Biochemist: How does a binder grip a site where hydrophobic side chains lie among lysines and other polar groups? Our target is a bacterial HicA family addiction module toxin.

Target: MKTPVLKSNQVVKKLKRAGFCKYHQKGSHLVMKHESDKRMCVVPIHQGKDIPRPTLKNIIAKQAKLSIKEFINL

Starting nanobody: QVQLQESGGGLVQAGGSLRLSCTTSGFTSSIYALSWFRQAPGEEREFVGRIFPLVDITRYADSVKGRFTISRDNAKNTFYLQMNSLKTEDTAVYYCAAELLFELSDYWGQGTQVTVSS

Backbone model:
């Protein structure tokens, strides 16, 4: 299953459904913390632009600890 | 090129203290996490602690909570592991590691030996 092509706002919405909340923004990087465990995600915020697939794969797999299938279903 | 170098290892008596340093250089993107791991002979590598530099939040393994503290000195590109109330069970090679934003590969130092004698 391929990493989807999504914009930053779509990724943020899916991460909120997975239990992450906005925590801090530093420049173009939004830091989100999971409300009940110790996971953290950093999402690049660039209005109107798709997040590059390798970047999104890092966010999904390495930072959020989710499979592509799990993320798509959020 | 990304480089991590540990220093500060040595021999210390149980109950003693030691501070490890990890000097970082050559990073081409922002750092997501800086971590300490340790490995005793014949054992798997064990997580010790981590800091998320963008927000300065730290996280520790249960076995070291309250005894070990991570801190940073941004001017020196160095982060530290302060180890107090050392036990013989803390004897291991200690490694620092870095995870860069949006990269899948991790970067590792060469390790520094810590030996805690009774």
């Amino acid at each position: 299953m391929k990493t989807p092509v999504l914009k930053s706002n779509q990724v943020v919405k899916k991460l909120k459904r997975a239990g992450f909340c906005k925590y801090h923004q530093k420049g173009s990087h939004l830091v989100m913390k999971h409300e009940s465990d110790k996971r953290m995600c950093v999402v690049p915020i660039h209005q109107g632009k798709d997040i590059p697939r390798p970047t999104l794969k890092n966010i999904i797999a390495k930072q959020a600890k989710l499979s592509i299938k799990e993320f798509i279903n959020l | 090129q990304v480089q991590l170098q540990e220093s500060g290892g040595g021999l210390v008596q149980a109950g003693g203290s030691l501070r490890l340093s990890c000097t970082t250089s050559g990073f081409t993107s922002s750092i997501y996490a800086l971590s300490w791991f340790r490995q005793a002979p014949g054992e798997e590598r064990e997580f010790v602690g981590r800091i998320f530099p963008l927000v300065d939040i730290t996280r520790y393994a249960d076995s070291v909570k309250g005894r070990f503290t991570i801190s940073r000195d941004n001017a020196k590109n160095t982060f530290y592991l302060q180890m107090n109330s050392l036990k013989t069970e803390d004897t291991a090679v200690y490694y620092c590691a870095a995870e860069l934003l949006f990269e899948l590969s991790d970067y590792w130092g060469q390790g520094t030996q810590v030996t805690v004698s009774s």

Structural biologist: It has to cover greasy surface across strands and helices while leaving polar groups with partners or water. Every structure and effect here is computed, not measured. Numbering runs sequentially along each chain, without an antibody scheme.

Biochemist: Binder S30 in CDR1 grazes target H29. In CDR3, L101 touches target H29 and V42, and D106 pairs with target K62. Does binding fall after S30->E/L101->I/D106->P?

Structural biologist: Yes, predicted binding falls. E30 rests against target H29, and I101 keeps its contacts and adds a backbone hydrogen bond to target N58. But proline loses the salt bridge, and binder F102 leaves target V42 and I59, which may outweigh those gains.

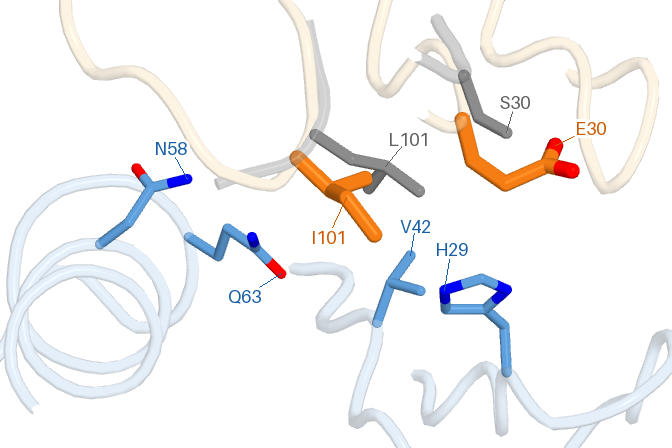
L101->I/S30->E, with old side chains gray, new ones orange, and target H29, V42 and N58 blue. Only one of the repeated predictions is pictured each time, with dashes for its possible hydrogen bonds; the description keeps to bonds found in a majority of the models.

Biochemist: Binder Y32 hydrogen-bonds to the target's M40 backbone and touches V42 and Q63, while R59 in CDR2 bonds to the target's K38 backbone. Does Y32->M/R59->D undermine that grip?

Structural biologist: Yes, severely in the prediction, which gives no reliable pose. Losing both hydrogen bonds is a plausible cause.

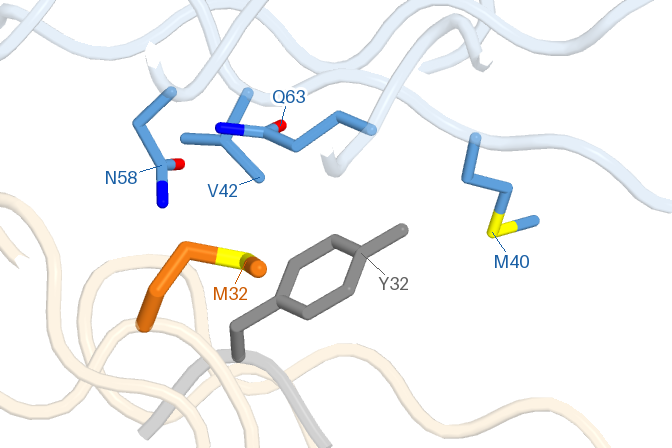
Y32->M beside target M40, V42 and Q63.

Biochemist: In CDR2, F52 touches target M40, and L54 touches target V31 and V42. If I can only afford improvements, does F52->N/L54->F qualify?

Structural biologist: It doesn't; predicted binding drops sharply and the placement is uncertain. Asparagine may uncover the methionine, or phenylalanine may crowd the valines.

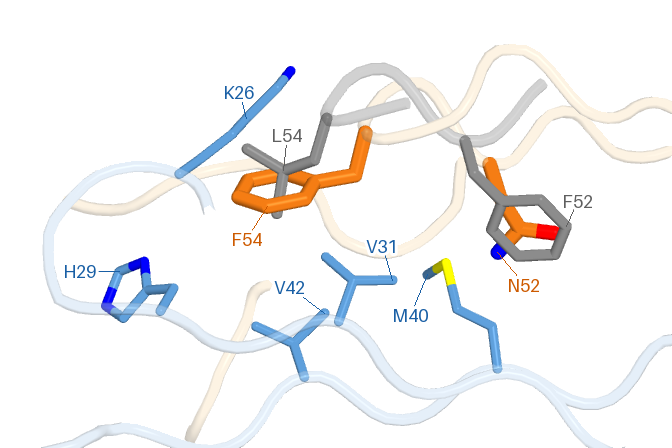
F52->N/L54->F near target V31, M40 and V42.

Biochemist: Binder Y32 bonds to target M40, and the backbone of E103 to target N58. What is expected from Y32->R/E103->D?

Structural biologist: Probably diminished binding. Both hydrogen bonds survive, but R32 misses target V42, and binder E99 loses its salt bridge to target K62. The aromatic ring may supply packing that arginine cannot.

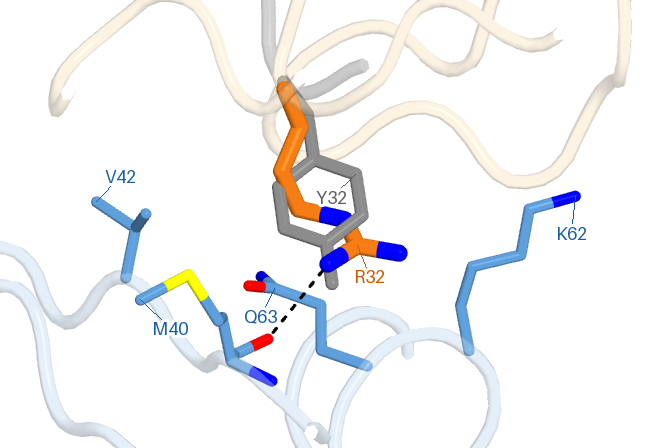
Y32->R with target M40, V42, K62 and Q63.

Biochemist: Binder S30 grazes target H29, while F102 sits among target H29, V42, P44, T55 and I59. Does S30->I/F102->Y improve binding?

Structural biologist: Yes, it is predicted to, and this becomes the working design. I30 still hardly touches the target. Y102 keeps the ring's contacts and bonds to the target's V42 backbone, though its own backbone bond to target N58 goes. The added hydroxyl probably helps, but the mutations come together.

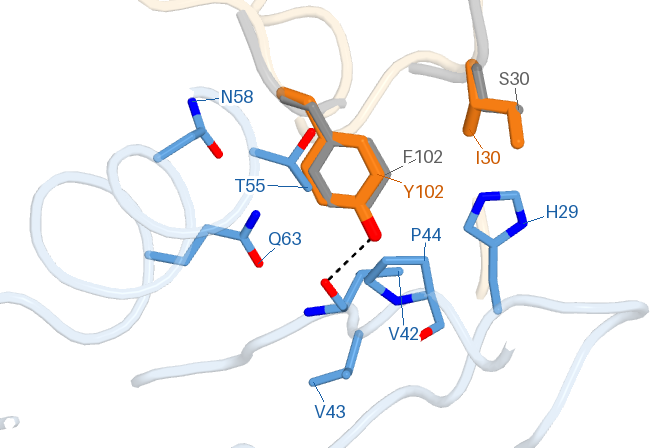
S30->I/F102->Y around target H29, V42, P44 and T55.

Biochemist: Binder I30 skims target H29, and the L104 backbone bonds to target K62. Will I30->S/L104->D engage the target more strongly?

Structural biologist: No, about as strongly by prediction, so the working design stays. S30 remains marginal, while D104 keeps the backbone bond and adds a hydrogen bond to target N58. The contacts don't explain why that brings no gain.

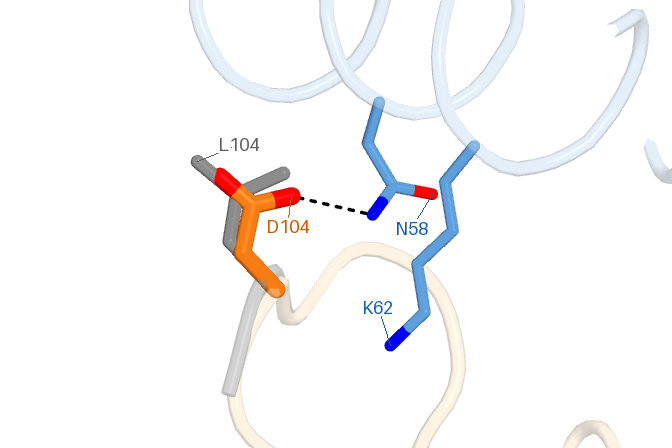
L104->D beside target N58 and K62.

Biochemist: Binder V55 lies against target Y23, H24 and V31, and L104 has that backbone bond. Does binding go down with V55->Y/L104->E?

Structural biologist: Yes, computed binding falls steeply, with no dependable pose. Tyrosine may be too large for the valine's place on the strands, though glutamate could contribute.

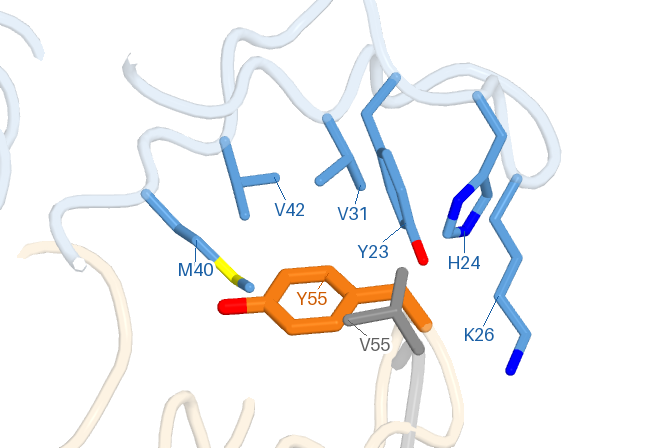
V55->Y near target Y23, H24 and V31.

Biochemist: Binder I30 is peripheral, and Y102 spans target V42 and I59. Does I30->S/Y102->S undermine the working design?

Structural biologist: Yes, the predicted loss is large, and no trustworthy pose emerges. Since an earlier candidate tolerates I30->S, removing the ring is the likelier cause.

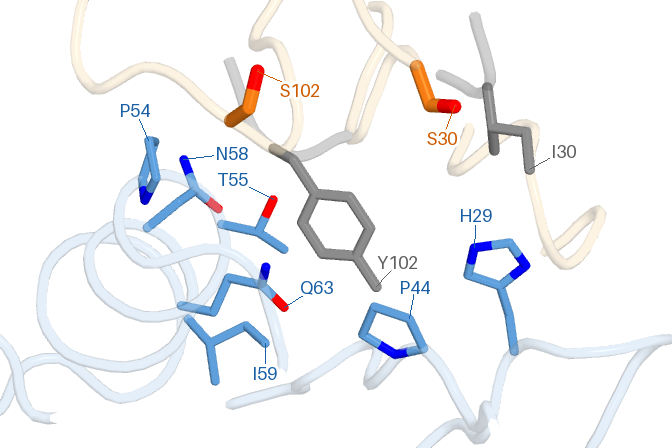
I30->S/Y102->S with target H29, P44, T55 and I59.

Biochemist: Binder L54 and Y102 both touch target V42. Does L54->G/Y102->I earn a place in my budget?

Structural biologist: No, modelled binding is far weaker and the pose unresolved. Glycine removes a hydrophobic side chain, and isoleucine lacks tyrosine's reach and hydroxyl. Either could be responsible.

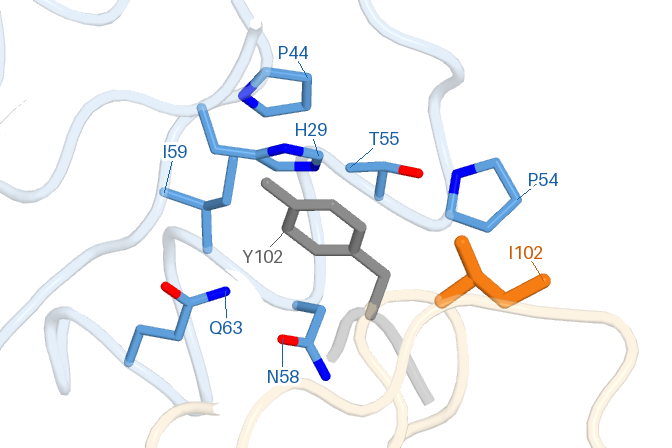
Y102->I near target H29, P44, T55 and I59.

Biochemist: Binder I57 touches target Y23 and K33, and E99 forms a salt bridge with target K62. What should I expect of I57->F/E99->A?

Structural biologist: Improved binding is expected, and both mutations enter the working design. F57 lies against target K33, K38 and M40, while binder R59 stops packing against K38. A99 only brushes target K62. A broad ring may suit the methionine and the lysines' hydrocarbon stems, but neither mutation is tested alone.

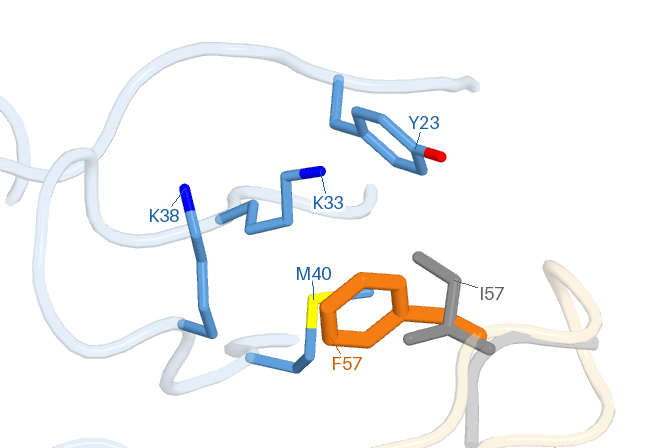
I57->F among target Y23, K33, K38 and M40.

Biochemist: Binder Y102 bonds to target V42, and L104 contacts target N58 and K62. Does Y102->D/L104->I improve binding?

Structural biologist: No, predicted binding worsens. I104 adds target K57, but D102 merely skims target P54 and T55, and binder F57 loses target K38 and M40. A short, charged side chain probably suits the ring's largely nonpolar pocket poorly.

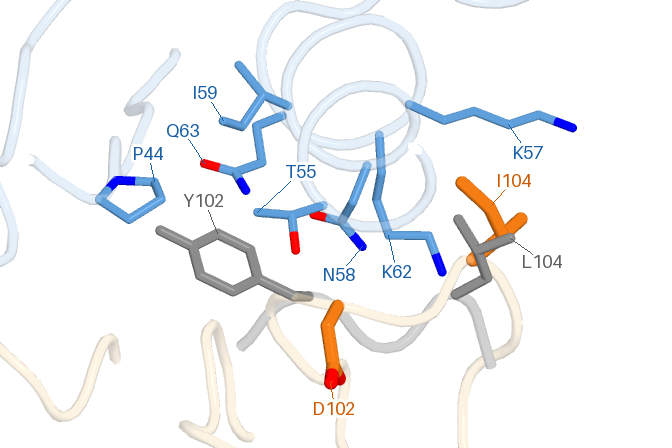
Y102->D/L104->I with target T55, K57, N58 and K62.

Biochemist: Binder V55 covers target Y23, H24 and V31, while L101 and Y102 share target H29 and V42. Will V55->I/L101->H/Y102->I hold more strongly?

Structural biologist: No, far less strongly by prediction, with no reliable contacts to read. Losing tyrosine again is a suspect, as is putting polar histidine against valine.

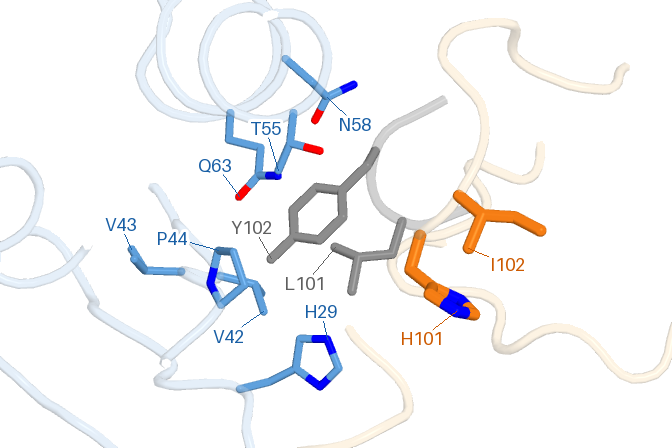
L101->H/Y102->I laid onto the earlier design's pose, near target H29, V42 and P44.

Biochemist: Binder Y102 fills its pocket, while S105 just reaches target K62. Does binding decline after Y102->Q/S105->Y?

Structural biologist: Yes, the computed decline is large. Q102 only grazes target P54 and T55, and Y105 makes little contact with target K62. A ring at 105 apparently cannot replace one at 102.

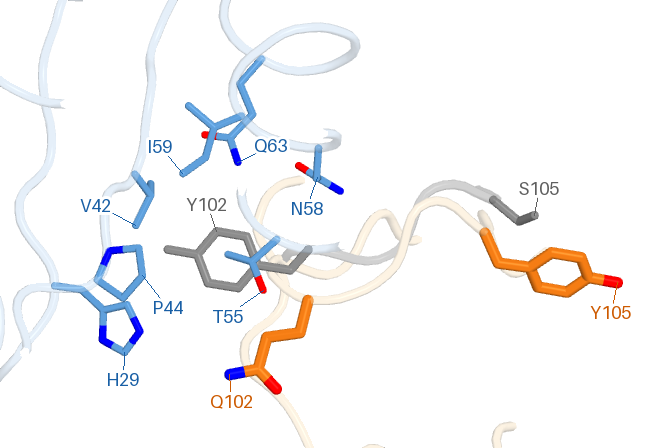
Y102->Q/S105->Y with target H29, V42, P44 and T55.

Biochemist: Binder Y32 contacts target M40, V42 and Q63, and the E103 backbone bonds to target N58 and K62. Does Y32->T/E103->R undercut this?

Structural biologist: Yes, predicted binding weakens. T32 retains only target V42, and R103 only the bond to target N58. Binder Y102 also loses its hold on target V42. Threonine is probably too short to reach the target's M40 backbone.

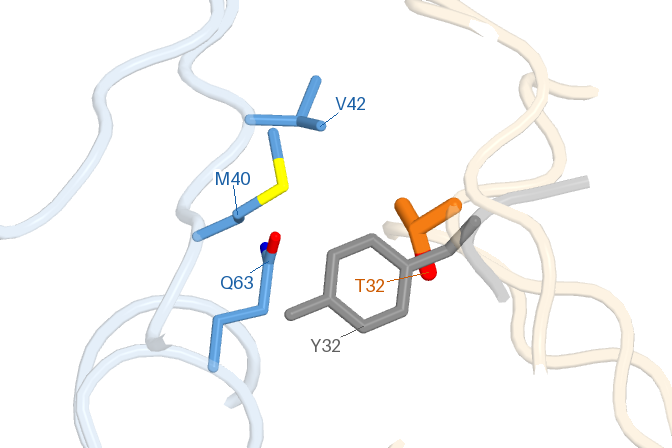
Y32->T beside target M40, V42 and Q63.

Biochemist: Binder I30 skims target H29, and E103 and L104 both contact target N58 and K62. Does I30->S/E103->I/L104->D qualify as an improvement?

Structural biologist: It qualifies; predicted binding rises, making this the working design. S30 has no steady contact, I103 keeps the backbone bond to target N58, and D104 bonds to target N58 and, through its backbone, K62. The other two mutations were neutral together earlier, so E103->I or the changed background may matter, perhaps by reducing repulsion between acidic residues in the loop.

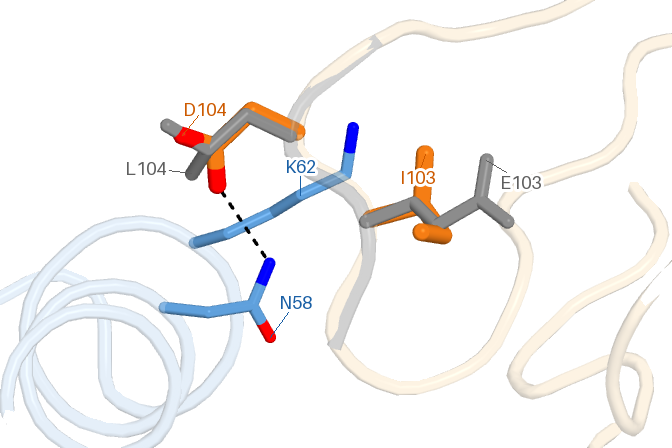
E103->I/L104->D beside target N58 and K62.

Biochemist: Binder A99 brushes target K62, and D104 bonds to target N58. What is the outlook for A99->L/D104->S?

Structural biologist: Much weaker binding is expected. L99 presses against target K62, S104 lacks the bond to target N58, and binder D106 loses its salt bridge. Binder Y102 also changes hydrogen-bond partners. Added bulk or the missing carboxylate may disturb this polar network.

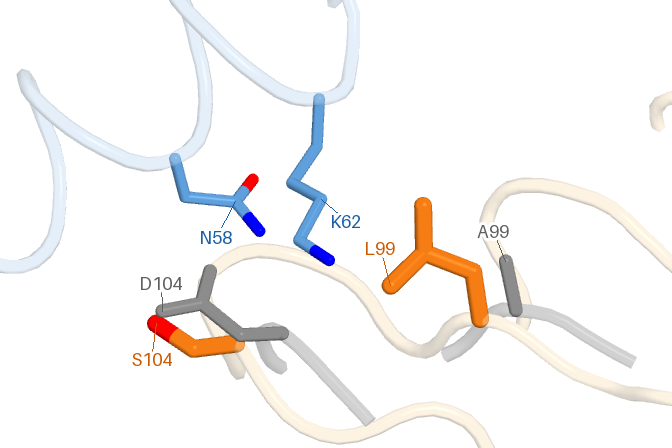
A99->L/D104->S near target N58 and K62.

Biochemist: With binder A99 still beside target K62 and Y102 bonded to target V42, does A99->Q/Y102->I improve binding?

Structural biologist: No, it is predicted to be far worse. Q99 hardly touches target K62, I102 has just a backbone bond to target N58, and binder D104 loses its bond to that residue. The vacated pocket is the likeliest explanation.

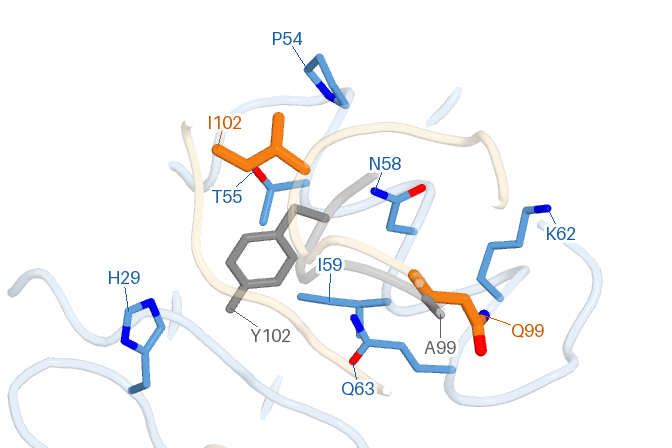
A99->Q/Y102->I with target T55, N58, I59 and K62.

Biochemist: Which design comes out best?

Structural biologist: The one carrying I57->F/E99->A/F102->Y/E103->I/L104->D, with position 30 back to serine. It is predicted to bind far better than the start, with a confidently modelled interface.

Final nanobody: QVQLQESGGGLVQAGGSLRLSCTTSGFTSSIYALSWFRQAPGEEREFVGRIFPLVDFTRYADSVKGRFTISRDNAKNTFYLQMNSLKTEDTAVYYCAAALLYIDSDYWGQGTQVTVSS

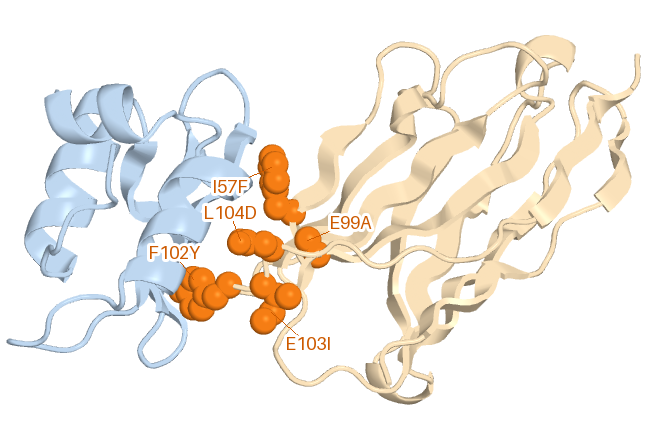
The final complex, with the target pale blue, the binder pale orange and side chains that differ from the start as orange spheres.

Biochemist: So what does this target want from a binder?

Structural biologist: The predictions favor tyrosine at binder position 102, with its ring between strand and helix and a hydrogen bond to the target's V42 backbone. Binder Y32 similarly combines packing with a bond to the target's M40 backbone. Across the strands, they favor hydrophobic binder residues: aromatic F52 and F57, and aliphatic L54, V55 and L101. Beside the helix, they favor a small residue at binder 99, with D104 bonding to target N58 and D106 pairing with target K62.

They disfavor nonaromatic replacements at 32 or 102, and candidates that enlarge V55 or A99 or greatly resize L54. Because every candidate combines mutations, these preferences at single positions remain inferences.